The starting design is a 70-residue helical minibinder that lays its first two helices across the strands and loops of its target, a Pvc16 N-terminal domain-containing protein from Pseudonocardiaceae. All structures and outcomes here are computed, and none reflects a measured affinity.

Target sequence: MITEVDDALRLLLGRSLPEGTAVRLDPPKPTWQTERPSNVIDLFLFGLRGSGPEKRPAAHRCRLSYLVTAHAGKVVDEHLLLDRALRTVIFATTLPADCLAGSLAETGEPVFLSVSDHDPGDLWSNLGMPARAAFVVTVSAAYPPDDRMVH

Starting design: MSRRERRIAAIKVGLQSFFSSDEALEEFEDAMVEYMHGENKEKSLEKLKEIFKKNGKEKEFEEFKKLLLQ

Predicted complex (target, then binder):
């Protein structure tokens, strides 16, 4: 399920961003400042939380939290990339069916997509890194209907 | 529109209505999951109505309901 969400986000963002922009799954790295200037959006999965109503009949769902950052040669270009990624998430509201594969497609369940009100400030502090412009995306997805956990 | 398409359209209204609050979004999402999987659609719909109401989104609930129930 997790890697299928990763792939779906890469497809959604990749097709909405300027040509030549890479969408990576990399965590924040101390070497960001020394990397060659390139157009990149990073999706760092930093939170996994079980979700759904406390009482059945809700399906087993997980909320995935991604830190979204942009990297380019100039700050203005980083802001343009972030703005475009942010707009894509705001207006998508759900992952489109053509981004879904495997168990995500098979469940028939909506995959909720939202911009979190989570301030990433504590995350930068916990990573020991200088703050960068970022936003948090929350994805709510269902696990497969088969509750046997043999994957 | 199929049932799936109606649900997606209604979900979009809900998610856009609660854009500024993770708490409201999570309440809506949980209630929506309960609606889709529960046996008591009327009870779940009343729960959804109350979520919209307490967030000042009563007008948006009427659009949501129309999309969901067409």
């Amino acid at each position: 399920m997790i890697t299928e969400v990763d792939d779906a986000l890469r497809l959604l963002l990749g097709r909405s961003l300027p040509e030549g922009t890479a969408v990576r799954l990399d965590p924040p790295k101390p070497t960001w400042q020394t990397e060659r200037p390139s157009n990149v959006i990073d999706l760092f999965l930093f939170g996994l939380r079980g979700s759904g109503p406390e009482k059945r009949p809700a399906a087993h769902r997980c909320r995935l939290s991604y830190l979204v950052t942009a990297h380019a040669g100039k700050v203005v270009d980083e802001h343009l990339l972030l703005d475009r990624a942010l707009r894509t998430v705001i207006f998508a509201t759900t992952l489109p069916a053509d981004c879904l594969a495997g168990s995500l497609a098979e469940t028939g369940e909506p995959v909720f997509l939202s911009v979190s009100d989570h301030d990433p400030g504590d995350l930068w502090s916990n990573l020991g890194m200088p703050a960068r412009a970022a936003f948090v995306v929350t994805v709510s997805a269902a696990y497969p209907p088969d509750d046997r956990m043999v994957h | 529109m199929s049932r799936r398409e109606r649900r997606i359209a209604a979900i979009k209204v809900g998610l856009q209505s609660f854009f500024s609050s993770d708490e409201a979004l999570e309440e809506f999402e949980d209630a929506m999951v309960e609606y889709m999987h529960g046996e008591n659609k009327e009870k779940s719909l009343e729960k959804l109505k109350e979520i919209f109401k307490k967030n000042g989104k009563e007008k948006e609930f009427e659009e949501f309901k129309k999309l969901l129930l067409q």

The binder's Ile11, Leu15 and Met36 cover a largely nonpolar patch formed by the target's Thr93, Pro110 and Phe112. Along the binder's second helix, Glu26, Glu29 and Asp30 form salt bridges with the target's Arg49 or Arg63, and Asp22 holds the loop at target Ser116 and Asp117. Edited positions always belong to the binder. Each variant is built on and compared with the reference, the best design so far.

The first variant changes isoleucine 11 to alanine and glutamate 34 to arginine. Ile11 rests on target Pro110 and Phe112, while Glu34 has no steady partner. Predicted binding is reduced, and no reliable pose emerges. Alanine probably leaves the nonpolar patch underfilled, although the arginine may share responsibility.

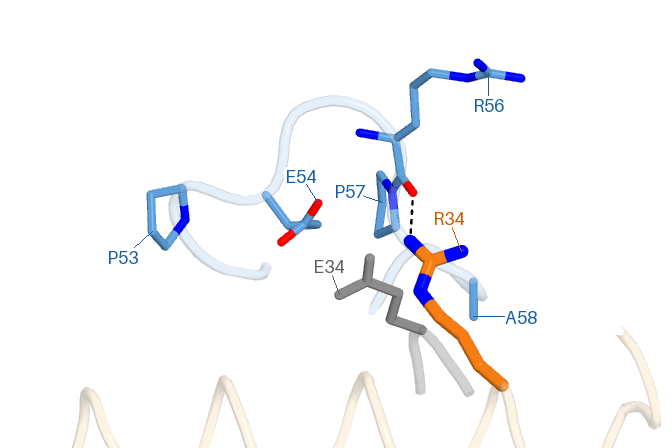
Glutamate 34 to arginine near target Pro53, Glu54 and Arg56, with the old side chain gray, the new one orange and target residues blue. Throughout, dashed lines are the polar contacts of just the one model drawn; the text follows the consensus of the predictions, so the two can differ.

Isoleucine 8 to alanine comes with phenylalanine 19 to glutamate. Ile8 only grazes target Thr94 and Pro110, and Phe19 grazes Val115. The calculation strongly disfavors the pair and cannot place the binder with confidence. Such light contacts hardly explain this, but both edits remove hydrophobic bulk that may support the binder's fold.

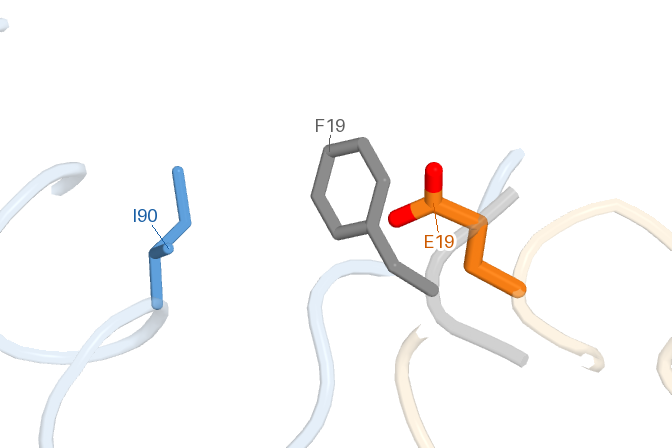
Phenylalanine 19 to glutamate beside target Ile90.

Leucine 15 to tyrosine alters a residue lying against target Thr93 and Phe112, and leucine 48 to methionine alters one with no steady target contact. Predicted binding is essentially unchanged. Neither new residue engages the target, and the binder shifts. Its Ile11 leaves target Pro110 and Phe112, its Met1 and Lys12 move onto them, and its Arg4 loses a hydrogen bond. The ring seems to be accommodated by repositioning the binder.

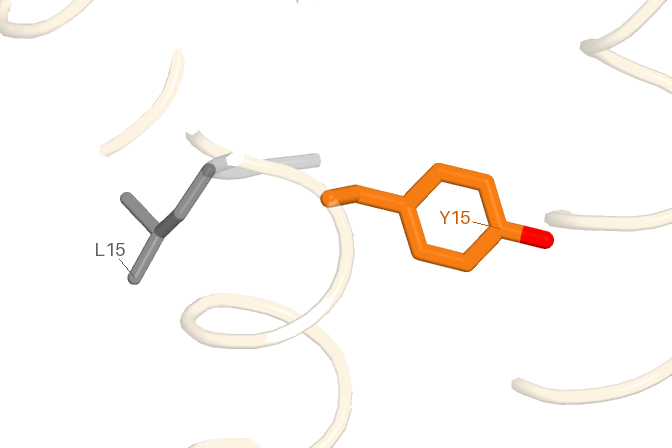
Leucine 15 to tyrosine, with the old binder overlaid on the new pose and no target residue near enough to draw.

Methionine 36 to glutamate replaces a side chain that leans on target Pro110. This variant is predicted to bind much worse, and its placement is uncertain. A carboxylate is probably ill suited to a site beside the proline ring and the target's negatively charged Glu109.

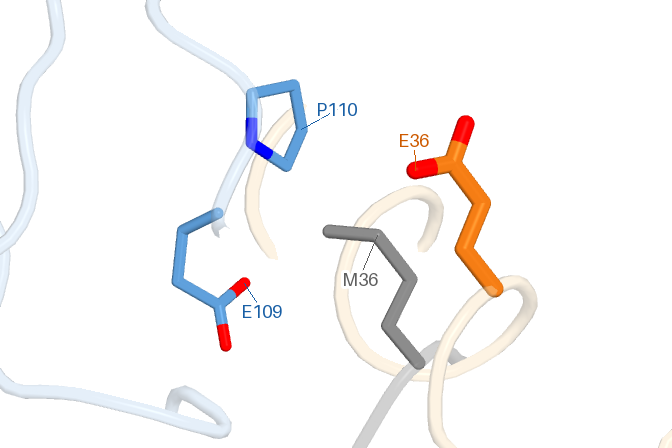
Methionine 36 to glutamate beside target Glu109 and Pro110.

Glutamate 26 to arginine is paired with methionine 32 to phenylalanine. Glu26 forms a salt bridge with target Arg49 and touches Arg63, whereas Met32 has no regular partner. The pair is expected to reduce affinity sharply and yields no dependable pose. A positive charge among the target's arginines is a plausible cause, though the edits are not separated here.

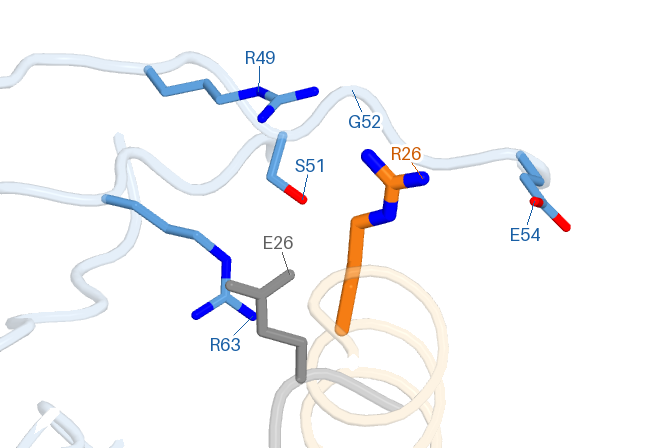
Glutamate 26 to arginine near target Arg49, Glu54 and Arg63.

Glutamate 26 to tyrosine changes the same partner of target Arg49 and Arg63, this time alone. The calculation shows no clear preference. Tyr26 lies against target Arg63 and Thr138 and hydrogen bonds to the threonine, while binder Lys12 loses its bonds to target Ala92 and Thr93. The new contacts apparently offset the losses, so the salt bridge is replaceable. The starting design remains the reference.

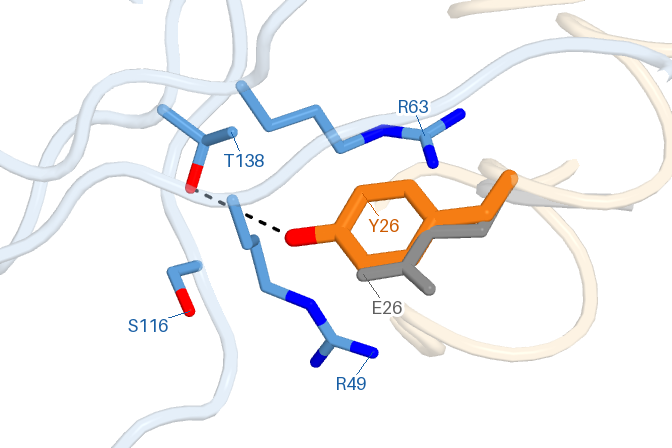
Glutamate 26 to tyrosine among target Arg49, Arg63 and Thr138.

The next variant combines glutamate 29 to glutamine with histidine 37 to arginine. Glu29 pairs with target Arg63 and rests on Phe112, and His37 hydrogen bonds to target Glu109. Predicted binding is improved, and both edits enter the reference. Gln29 keeps both partners, now holding Arg63 by a hydrogen bond, and binder Glu26 gains a salt bridge to that arginine. Arg37 forms a salt bridge with Glu109 and bonds to the backbone of target Ala59. These gains appear to outweigh its closeness to the target's positive Arg61 and the loss of hydrogen bonds from binder Arg4 and Lys12.

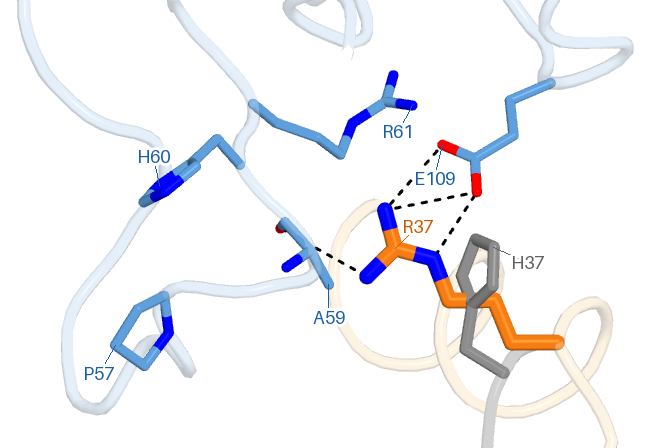
Histidine 37 to arginine near target Ala59, Arg61 and Glu109.

Isoleucine 11 to arginine and arginine 37 to phenylalanine alter the residues touching target Phe112 and the Ala59 and Glu109 site, respectively. The variant is heavily disfavored by the calculation, with no convincing pose. One edit brings charge to a nonpolar patch and the other removes a salt bridge, so either could be responsible.

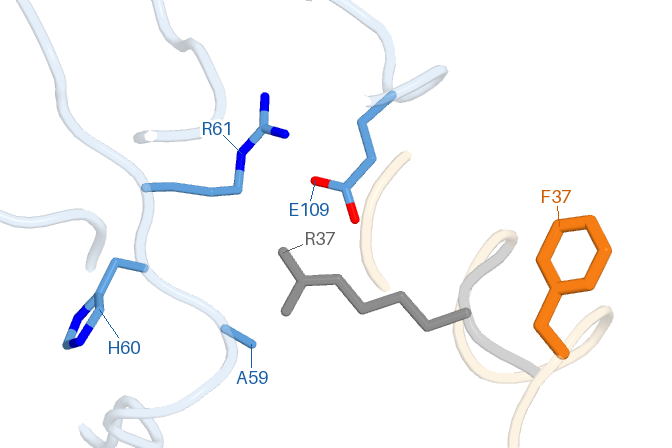
Arginine 37 to phenylalanine, overlaid on the reference pose near target Ala59, Arg61 and Glu109.

Aspartate 22 to arginine accompanies glutamate 26 to tyrosine. Asp22 hydrogen bonds to target Ser116 and Asp117, and Glu26 now bridges Arg49 and Arg63. Predicted binding is greatly reduced, and the binder finds no settled position. Since Tyr26 is tolerated in the starting design, suspicion falls on Arg22, which may be too long for those bonds despite the nearby negative charge. However, Glu26 may also matter more in this reference.

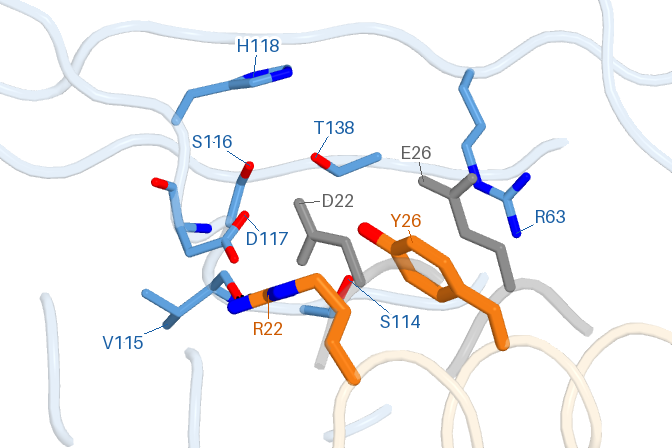
Aspartate 22 to arginine and glutamate 26 to tyrosine near target Arg63, Ser116, Asp117 and Thr138.

Glutamine 29 to glutamate and arginine 37 to asparagine change the partners of target Arg63 and Phe112 and of target Ala59 and Glu109. A large loss of affinity is expected, and no pose is well supported. The starting design accommodates Glu29, so the likelier cause is the short, neutral asparagine, which may fail to reach Glu109.

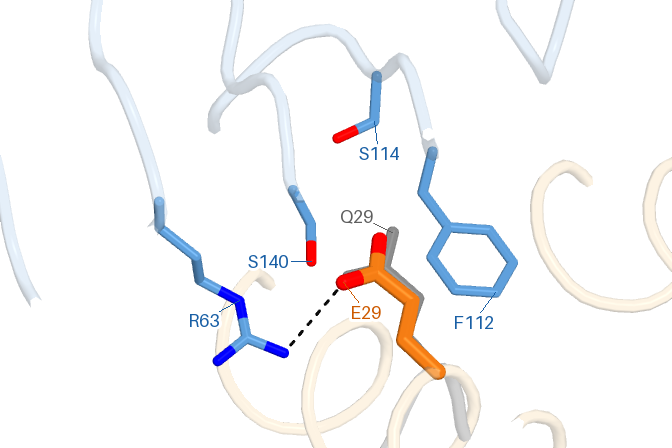
Glutamine 29 to glutamate beside target Arg63 and Phe112.

Methionine 32 to phenylalanine is now made alone, at a position without steady target contact. The variant is predicted to bind better and becomes the reference. Phe32 settles against target Pro110 and Phe112, and binder Asp30 regains contact with target Gly52. The rigid ring probably extends the nonpolar interface where methionine does not. This also points to Arg26 as the difficulty in the earlier pairing, although the background differs.

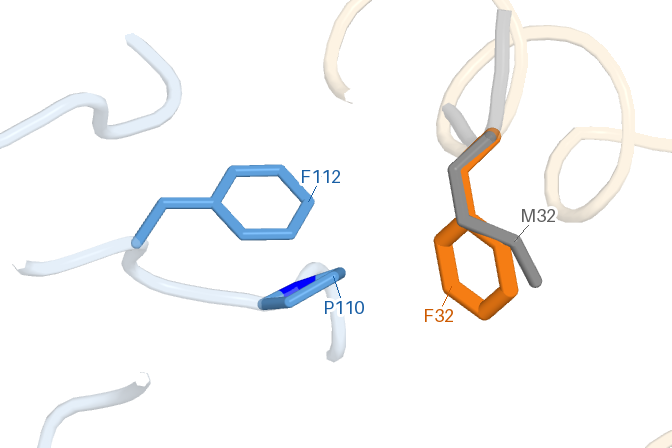
Methionine 32 to phenylalanine beside target Pro110 and Phe112.

Arginine 4 to glutamate is combined with leucine 15 to alanine. Arg4 no longer has a steady partner, and Leu15 touches target Thr93. The calculation strongly disfavors this variant and leaves its pose unresolved. The contacts do not reveal whether the reversed charge or the smaller side chain is responsible.

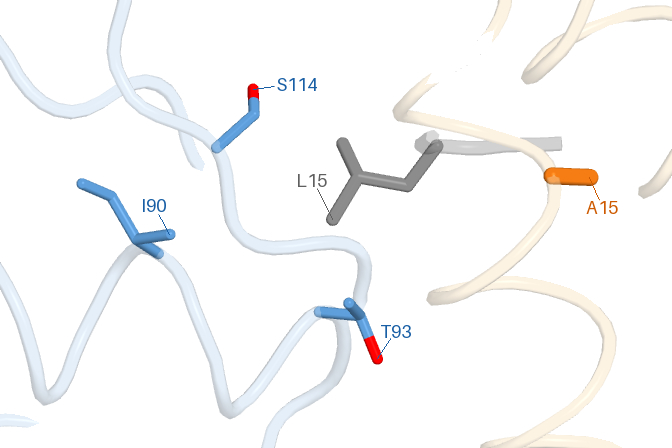
Leucine 15 to alanine, overlaid on the reference pose near target Ile90, Thr93 and Ser114.

Leucine 15 to tyrosine returns as a single edit, replacing the residue against target Thr93. It is predicted to bind far worse, with no trustworthy placement. The earlier tolerance of tyrosine came with a shifted pose, and the present interface may be less able to make that adjustment.

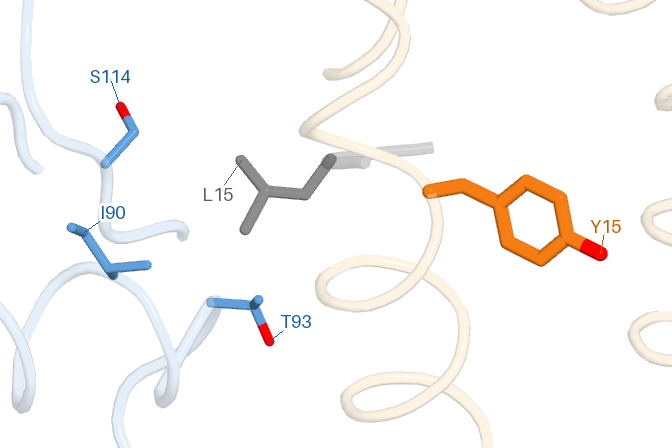
Leucine 15 to tyrosine, overlaid on the reference pose near target Ile90, Thr93 and Ser114.

Isoleucine 11 to methionine is tried with glutamine 29 to alanine. Ile11 now covers target Thr94, Pro110 and Phe112, while Gln29 spans target Arg63 and Phe112. Predicted binding is much reduced, and the model gives no firm pose. Methionine lacks the branched shape of isoleucine and alanine cannot supply the hydrogen bond, so both may contribute.

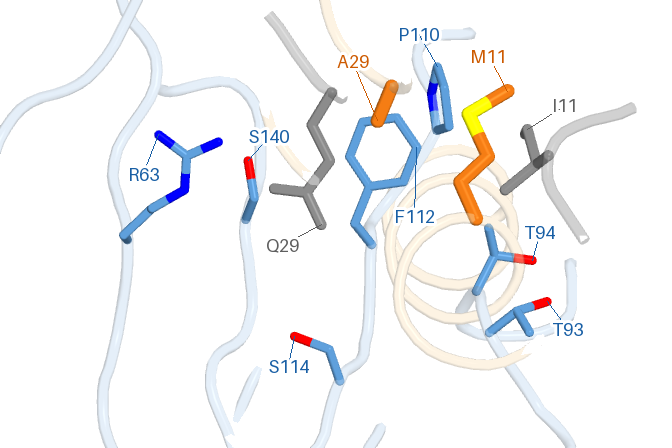
Isoleucine 11 to methionine and glutamine 29 to alanine, overlaid on the reference pose near target Arg63, Thr94, Pro110 and Phe112.

Arginine 37 to histidine restores the original residue where arginine links target Ala59 and Glu109. The edit is expected to reduce affinity. His37 hydrogen bonds to Glu109, but the salt bridge and the Ala59 contact disappear, and binder Ile11 and Phe32 lose touch with target Pro110. This isolates a benefit of arginine, probably arising from its reach and charge.

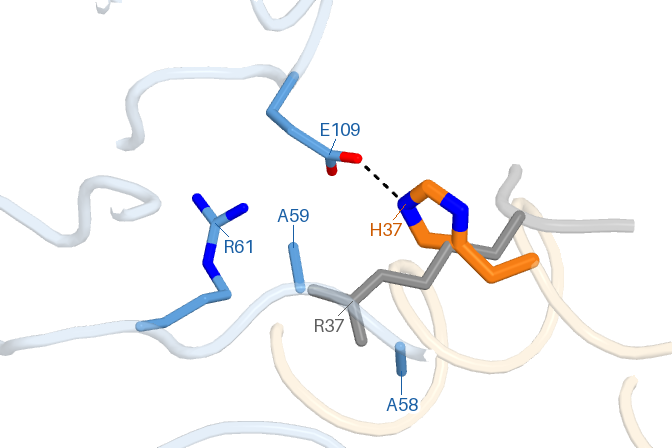
Arginine 37 to histidine near target Ala59, Arg61 and Glu109.

Glutamine 29 to leucine replaces the amide that bonds to target Arg63 and lies on Phe112. The calculation disfavors it by a wide margin and produces no reliable complex. Leucine might suit the aromatic ring, but it offers the arginine no hydrogen bond acceptor, which both glutamine and glutamate provide.

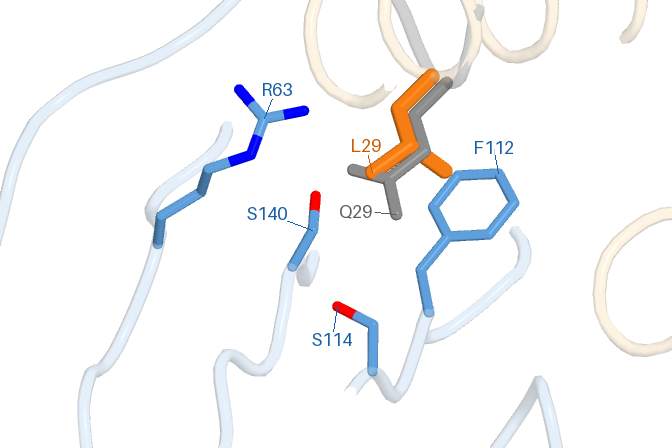
Glutamine 29 to leucine, overlaid on the reference pose beside target Arg63 and Phe112.

Leucine 15 to alanine is next paired with serine 21 to arginine. Leu15 rests on target Thr93, and Ser21 just brushes target Asp117. Predicted binding is greatly improved, and both edits are carried forward. Ala15 still touches Thr93, Arg21 remains only marginally in contact with Asp117, and binder Phe19 now packs against target Ile90. A smaller residue may let the helix settle closer, and arginine may add attraction to the aspartate. Because Ala15 fares poorly alongside Glu4, it cannot be credited alone.

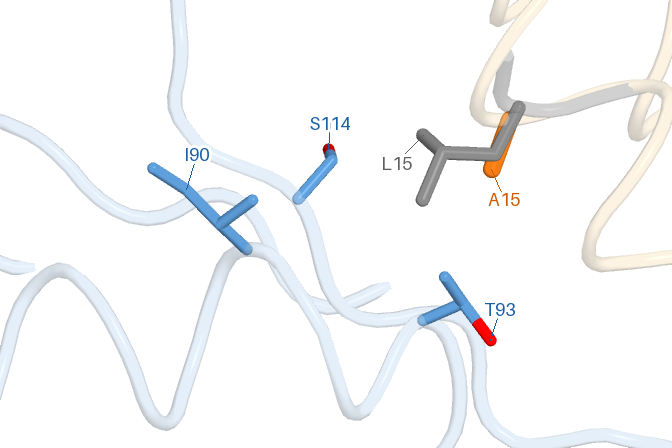
Leucine 15 to alanine near target Ile90, Thr93 and Ser114.

Alanine 15 to leucine comes with glutamate 34 to tyrosine. Ala15 contacts target Thr93, and Glu34 skims target Pro53. This variant is predicted to bind worse. Leu15 keeps the Thr93 contact, binder Ile11 joins it there, and Tyr34 meets target Pro57. However, binder Lys12 leaves Thr93 and Phe32 leaves target Pro110. The result fits a preference for a small residue at position 15, though the tyrosine could also contribute.

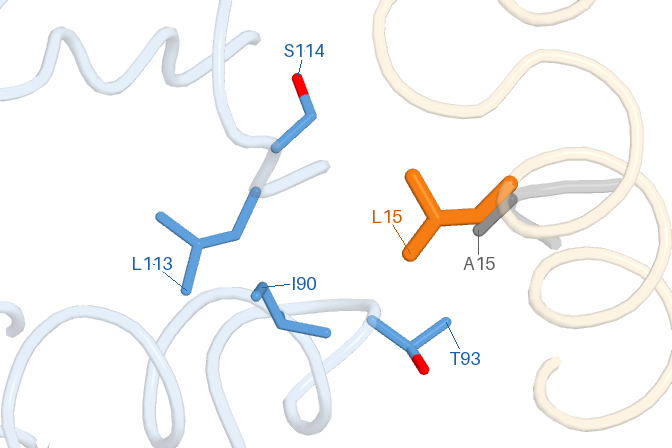
Alanine 15 to leucine near target Ile90, Thr93, Leu113 and Ser114.

Glutamine 16 to asparagine and methionine 36 to glutamine alter a residue now without steady contact and one lying on target Pro110. Predicted binding is about the same, so the reference stands. Asn16 finds no partner, while Gln36 trades the proline contact for a hydrogen bond to the backbone of target Gly108. This suggests that the earlier trouble with Glu36 stems from charge more than polarity.

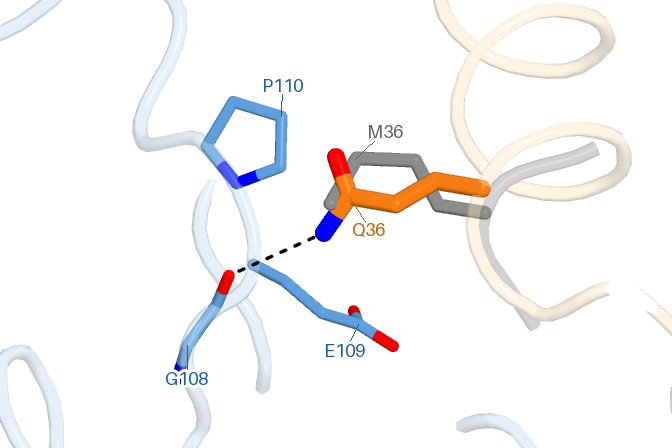
Methionine 36 to glutamine beside target Gly108, Glu109 and Pro110.

The best design overall carries Ala15, Arg21, Gln29, Phe32 and Arg37. It is predicted to bind far better than the starting design, and its interface is modelled with confidence.

Final design: MSRRERRIAAIKVGAQSFFSRDEALEEFQDAFVEYMRGENKEKSLEKLKEIFKKNGKEKEFEEFKKLLLQ

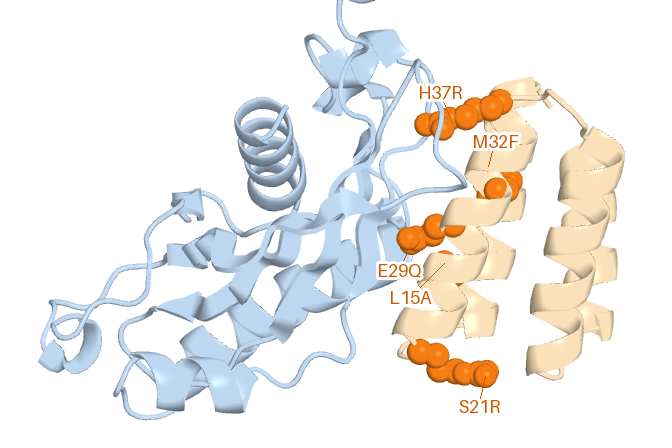
The final complex, with the target pale blue, the binder pale orange and side chains that differ from the start shown as orange spheres.

Against this target, the predictions favor nonpolar cover for Pro110 and Phe112, bordered by well-matched polar groups. The binder's Ile11 and Phe32 provide that cover, with methionine or neutral glutamine at position 36. Alanine at position 15, together with arginine at 21, suits the neighboring stretch, where binder Phe19 meets target Ile90. Around the target's Arg49 and Arg63, the predictions favor Glu26, Asp30 and a hydrogen bond acceptor such as glutamine at position 29. Binder Asp22 holds the target's Ser116 loop, and a long, positive side chain at position 37 serves target Glu109.

The clearest things to avoid are negative charge at binder position 36, leucine at 29, histidine in place of Arg37, and tyrosine at 15 once the surrounding interface is established. Arginine at 22 or 26 and replacements of Ile11 or Phe19 are also disfavored, although that evidence comes only from paired edits.